Minibinder design against a muconolactone isomerase domain-containing protein from Bacteroidota

Target sequence: MKRIFVDISSDLNRVNNLQELLPKQLEAANVMKEQGVLEHVFVKSGGTGAVLIFKDVEEHTVKELVATLPLAPYFGTIAVNLVEKSF

Starting binder sequence: SEEVREKVRRGRRLFREALREEGFSEEEAEKLSRDAILILFAYYVRYPGKFLDLTDEEQVRALLRELKRRARRRGSDSPEELLRVLREFVRSQ

This is the structural model for those sequences.
């Protein structure tokens, strides 16, 4: 089954208003989950980024959705790969 | 956040209905309304003072007309092009 694997690096120490933005980030992500396009979110150890797993949505839309997230101005590298779930 | 979920559901439905009225197929309208509402909502969360009222049918229709106008100037009002125009529109606000 096809998925879009998004690997985000971030430096949360550069987010001056993290207390304001983090709840907004979670709310945006929860809506994406409710609408059926965001399957999983993994927070990297040490707070150095996240991995997002999208399904049932095209890569170009995923790129737009990631770019609209509240924390997006603070993302470092963003890698987007089309993958298939083997099992 | 049930109030937020209700606004998203209503906005998605209004957008889908507007797309159907503009001649998009049921399948196109379903996919595009889902994707568009997610972009709009993510923008609203970041910039709440600039978000249009997604529960207002007239505002939804006006937005769609503007997106189609811009997309047609670029040669196509396909669902994919409408999403690109939407992204650029919200970013320019």
């Amino acid at each position: 089954m096809k998925r879009i694997f998004v690997d985000i690096s971030s430096d949360l120490n550069r987010v001056n208003n993290l207390q304001e933005l983090l709840p907004k980030q979670l709310e945006a992500a929860n809506v994406m989950k409710e609408q059926g396009v965001l399957e999983h979110v993994f927070v990297k150890s040490g707070g150095t980024g996240a991995v997002l797993i999208f399904k049932d949505v095209e890569e170009h839309t995923v790129k737009e959705l990631v770019a609209t997230l509240p924390l997006a101005p603070y993302f470092g590298t963003i890698a987007v790969n089309l993958v298939e779930k083997s099992f | 956040s049930e109030e937020v979920r209700e606004k998203v559901r209503r906005g998605r439905r209004l957008f889908r209905e507007a797309l159907r009225e503009e001649g998009f197929s049921e399948e196109e309208a379903e996919k595009l309304s889902r994707d568009a509402i997610l972009i709009l909502f993510a923008y609203y969360v970041r910039y709440p003072g600039k978000f249009l009222d997604l529960t207002d049918e007239e505002q939804v229709r006006a937005l769609l007309r503007e997106l189609k106008r811009r997309a047609r100037r670029r040669g196509s009002d396909s669902p994919e092009e409408l999403l690109r125009v939407l992204r650029e529109f919200v970013r320019s606000q």

All structures and binding outcomes here come from computation, and none has been measured.

1. The predicted effect of binder substitutions R34A, L38Y and I39Y is strongly negative against the current lead, here the starting design. No reliable pose emerges. In the lead's helix 2, R34 hydrogen-bonds to the target's D56 backbone, L38 nestles among target V31, M32, Q35, V37 and L65, and I39 grazes the surface. Alanine cannot make that bond, and the tyrosines may crowd the site.

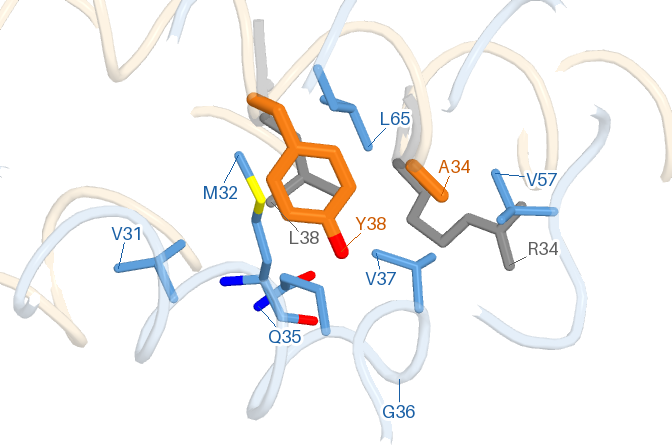
L38Y and R34A laid onto the earlier pose near target V31, M32, V37 and L65, with old side chains gray, new ones orange and target residues blue. Throughout, dashed lines are the polar contacts of just the one model drawn; some don't hold up in repeat predictions, and the text doesn't count them.

2. The V8A, R87F variant loses predicted strength against the current lead. In helix 1, A8 hardly reaches target V31 and Q35, which valine covers. In helix 4, F87 still touches target E64 but gives up arginine's salt bridge. Either loss could matter.

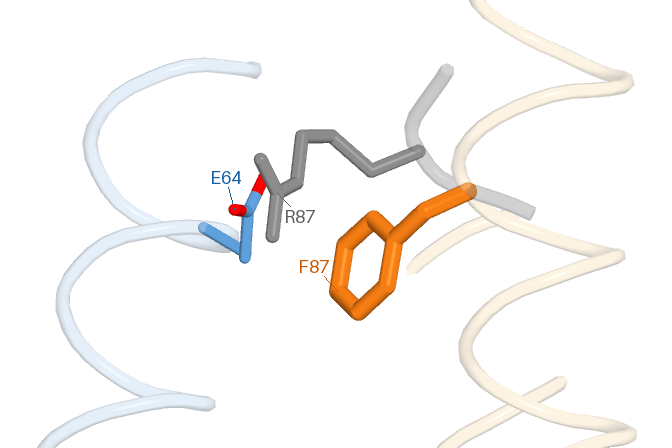
R87F beside target E64.

3. Versus the current lead, R34G with F41Y and R46K is predicted to bind far worse, with no dependable pose. Glycine removes the side chain reaching target D56 and may destabilize helix 2. The other substitutions alter residues that meet target E27 and V31 (F41) and T68 to P70 (R46), so the cause is not isolated.

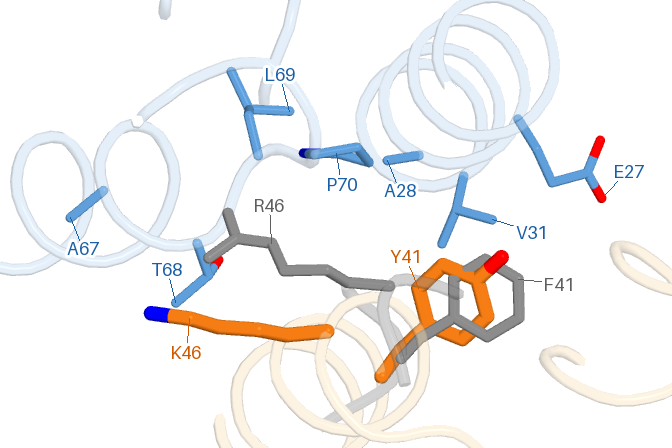
R46K and F41Y near target E27, V31, T68, L69 and P70.

4. With R34S alone, predicted binding weakens sharply, and the binder finds no convincing placement. Serine is probably too short to lie against target V37 and reach the D56 backbone. Shortening this residue could also account for trials 1 and 3.

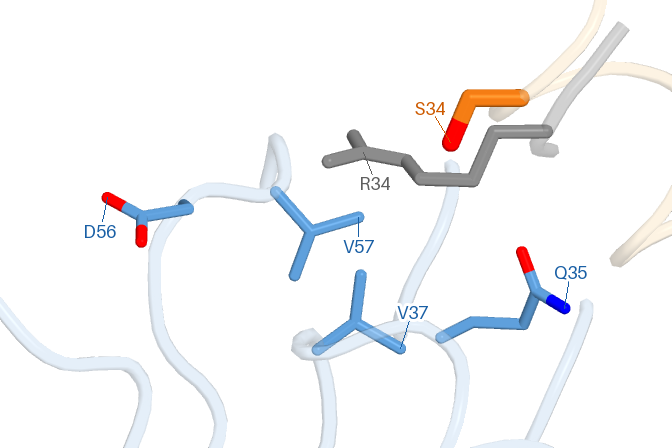
R34S near target V37 and D56.

5. The binder bearing V45E and R46V is predicted to stick about as well as the current lead, which stays. E45 only brushes target K24, and V46 gives up arginine's contact with target P70 and hydrogen bonds to the T68 and L69 backbone. These contacts at the end of helix 2 seem dispensable here.

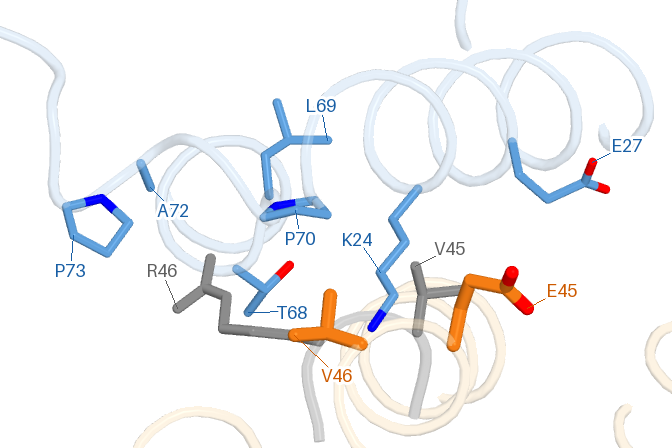
R46V and V45E near target K24, T68, L69 and P70.

6. The modelled effect of I39M, V45M and R46M is roughly neutral, and they are not kept. M39 settles against target E64, M45 covers target E27 as well as K24, and M46 trades backbone hydrogen bonds for contact with target L21. The added packing may simply offset the lost bonds.

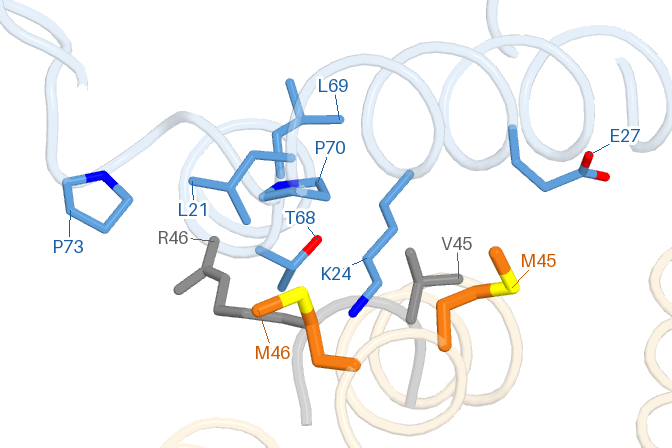
R46M and V45M near target L21, K24, E27 and T68.

7. The R5L, R34K, R87F variant gains predicted strength and becomes the current lead. L5 drops a salt bridge to target E34 but now touches V31 too. K34 preserves the contacts with target V37 and D56. F87 spreads across target H60, T61 and E64, while binder R91 takes over the E64 salt bridge. Broader nonpolar contact may help, although F87 also appears in the weaker trial 2 variant.

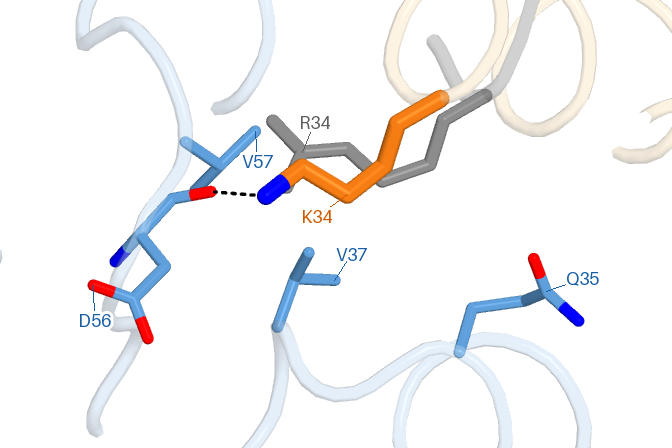
R34K beside target V37 and D56.

8. Versus the current lead, V4T with F41L and R91M is predicted to bind worse. T4 adds a hydrogen bond to target E27, and L41 reaches target A28 as well as V31. However, neutral M91 cannot pair with target E64, and binder D35 loses its hydrogen bond to target T61. Those losses plausibly outweigh the gains.

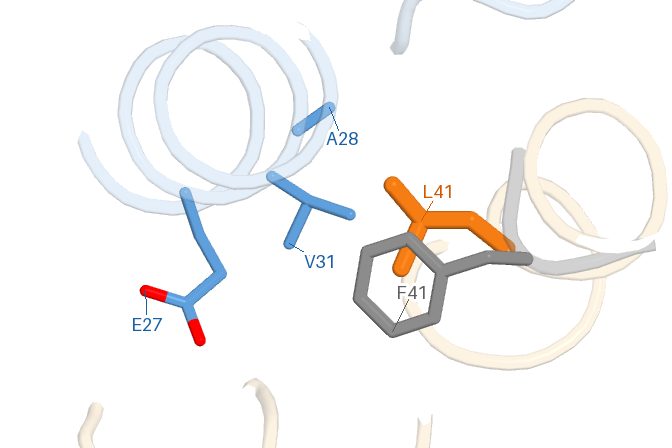
F41L near target E27, A28 and V31.

9. With V4I and V45I, predicted binding improves, and both are carried forward. I4 rests on target E27 as valine does. V45 only skims target K24 and P70, whereas I45 lies against K24, E27 and A28. Its extra carbon probably fills space along this target helix, though the two substitutions are not separated.

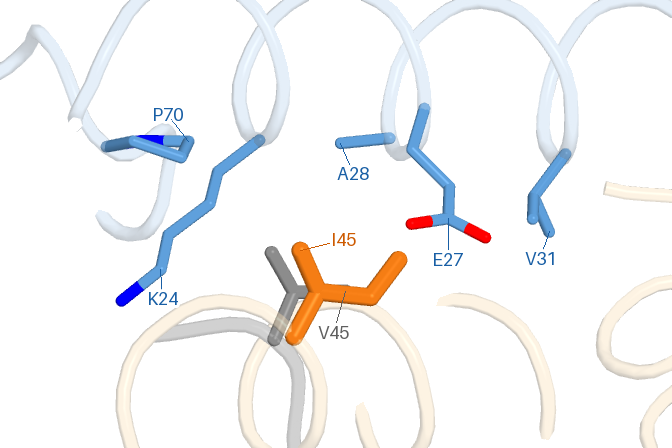
V45I near target K24, E27 and A28.

10. The binder bearing K34R is predicted to stick less well than the current lead. Both residues touch target V37 and bond to the D56 backbone, so their own contacts do not explain this. Nearby, binder D35 loses its bond to target T61, and binder I39 leaves T61 and E64, suggesting a small shift of helix 2.

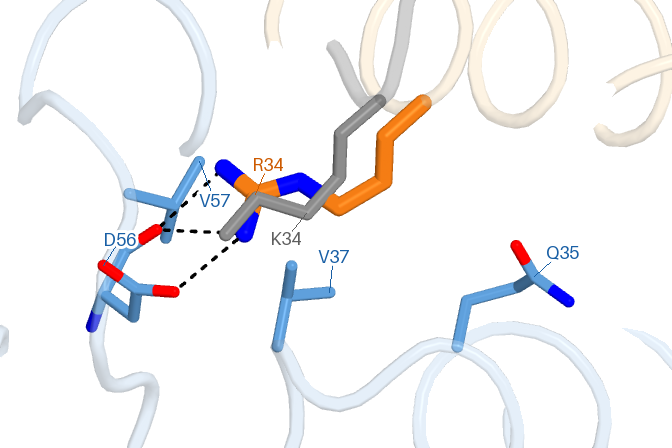
K34R beside target V37 and D56.

11. The computed effect of Y43K is negative. Y43, in helix 2, has no lasting target contact, and lysine only grazes target T68. Binder R46 loses its hydrogen bond to the target's L69 backbone, but since trial 5 tolerates that loss, the cause is uncertain.

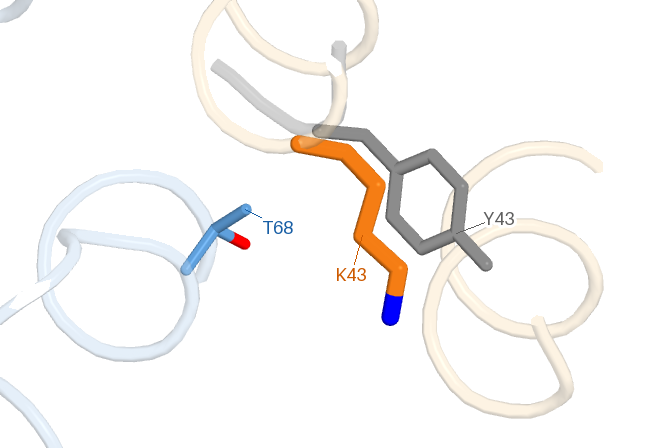
Y43K near target T68.

12. The I45K, R46H, F87Y variant loses predicted strength against the current lead. K45 abandons isoleucine's packing and may be repelled by target K24. H46 scarcely reaches target T68, where arginine bonds to the backbone from A67 to L69. Y87 gains a hydrogen bond to target E64 but no longer covers H60 and T61.

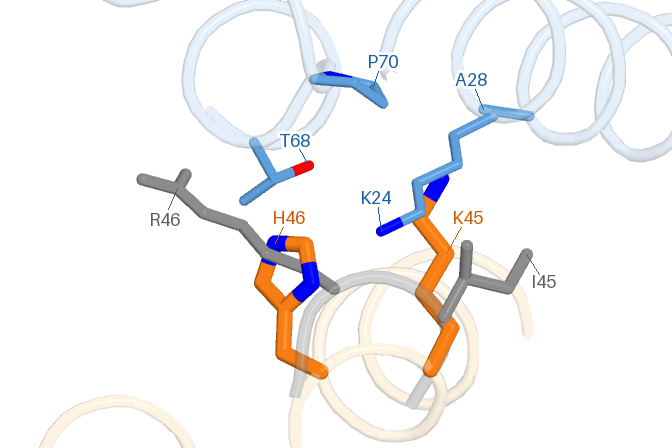
R46H and I45K near target K24, A28, T68 and P70, with the old binder laid onto the new pose.

13. Versus the current lead, L5R with R9V and I37F is predicted to bind far worse and has no trustworthy pose. In the lead, L5 covers target V31 and E34, R9 forms a salt bridge with E34, and I37 brushes target Q35. The starting design accommodates R5, so the lost salt bridge or the bulk of F37 is the likelier cause.

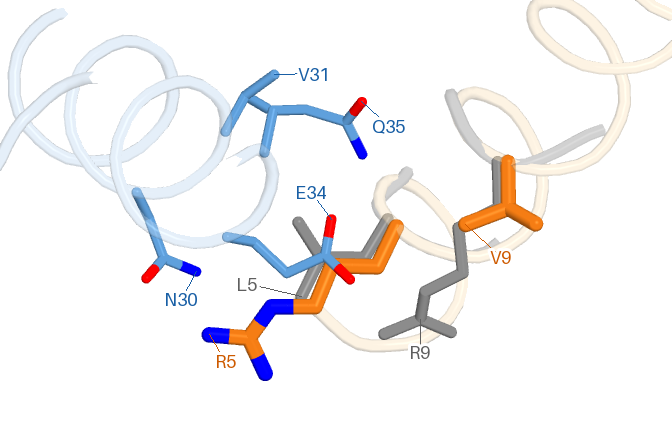
L5R and R9V laid onto the earlier pose near target V31 and E34.

14. With A42I, predicted binding improves, giving a new lead. Alanine, in helix 2, only just reaches target L65 and T68. Isoleucine contacts target A28, M32, T68 and L69, bridging two helices. As the only substitution it earns the credit, probably by filling a largely hydrophobic hollow.

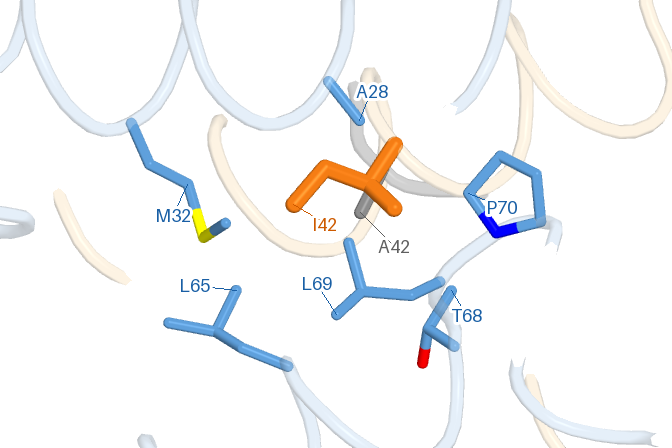
A42I among target A28, M32, T68 and L69.

15. The binder bearing K34R, Y43K and R72E is predicted to stick better than the current lead and replaces it. R34 keeps lysine's contacts with target V37 and D56, K43 rests on target T68 as tyrosine now does, and position 72, in helix 3, stays off the interface. Binder R46 exchanges its bonds to target A67 through L69 for contact with L21. The contacts leave the gain unexplained. K34R and Y43K each hurt alone earlier, so their pairing, the presence of I42 or an indirect effect of E72 may matter.

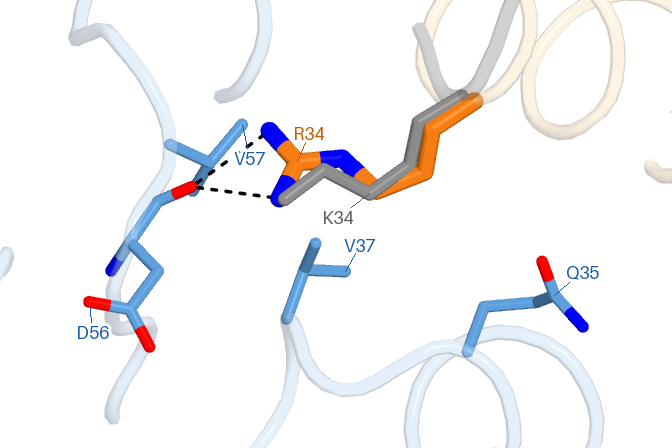
K34R next to target V37 and D56.

16. The predicted effect of I39W is strongly negative, and the lead stands. Tryptophan keeps isoleucine's contacts with target E64 and L65, adds T68 and hydrogen-bonds to the E64 backbone. Yet binder D35 and F87 lose their bond and packing, respectively, with target T61. The large ring may disturb how the helices sit, whereas flexible methionine is tolerated in trial 6.

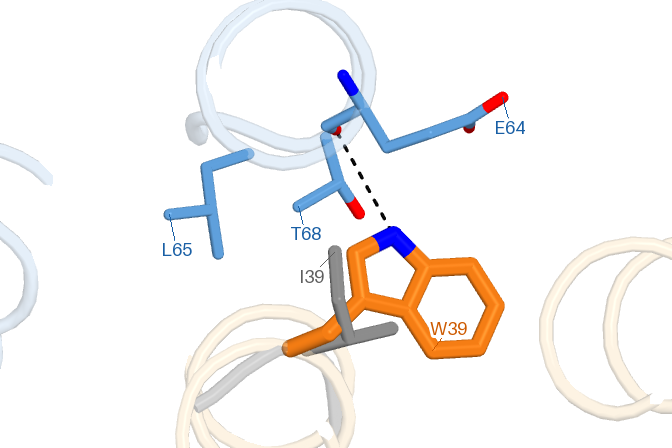
I39W near target E64, L65 and T68.

The best design comes from trial 15 and is predicted to bind far better than the start, with a confidently modelled interface. It carries V4I, R5L, A42I, Y43K, V45I, R72E and R87F.

Final binder sequence: SEEILEKVRRGRRLFREALREEGFSEEEAEKLSRDAILILFIKYIRYPGKFLDLTDEEQVRALLRELKRRAERRGSDSPEELLRVLFEFVRSQ

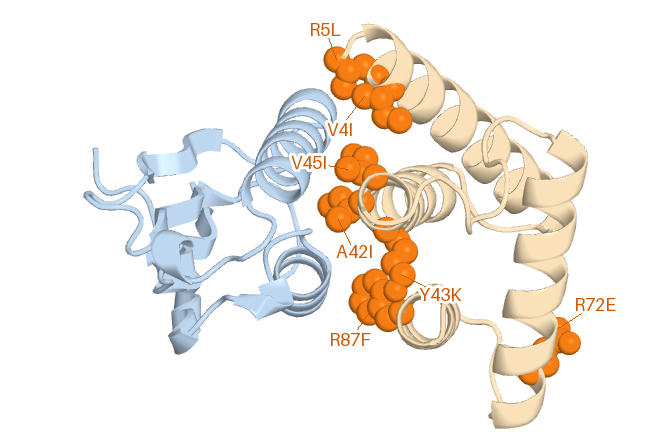
The final complex, with the target pale blue, the binder pale orange and side chains that differ from the start as orange spheres.

The predictions favor a binder whose helix 2 lays medium-sized aliphatic side chains against the target's helices: L38 on target V31, M32 and V37, I42 between A28, M32 and L69, and I45 along K24 to A28. Binder position 34 needs a long basic residue that reaches the target's D56 backbone, with the choice of lysine or arginine depending on context.

Around this core, the favored design packs binder I4, L5 and V8 along target E27 to Q35, and F87 on target T61 and E64. It also keeps polar links from binder R9, R12, D35 and R91 to target E34, Q35, T61 and E64, respectively. Binder position 46 is more forgiving. The predictions argue most clearly against a short residue at binder position 34 and tryptophan at 39, and they show that extra contacts can come at the expense of the overall fit.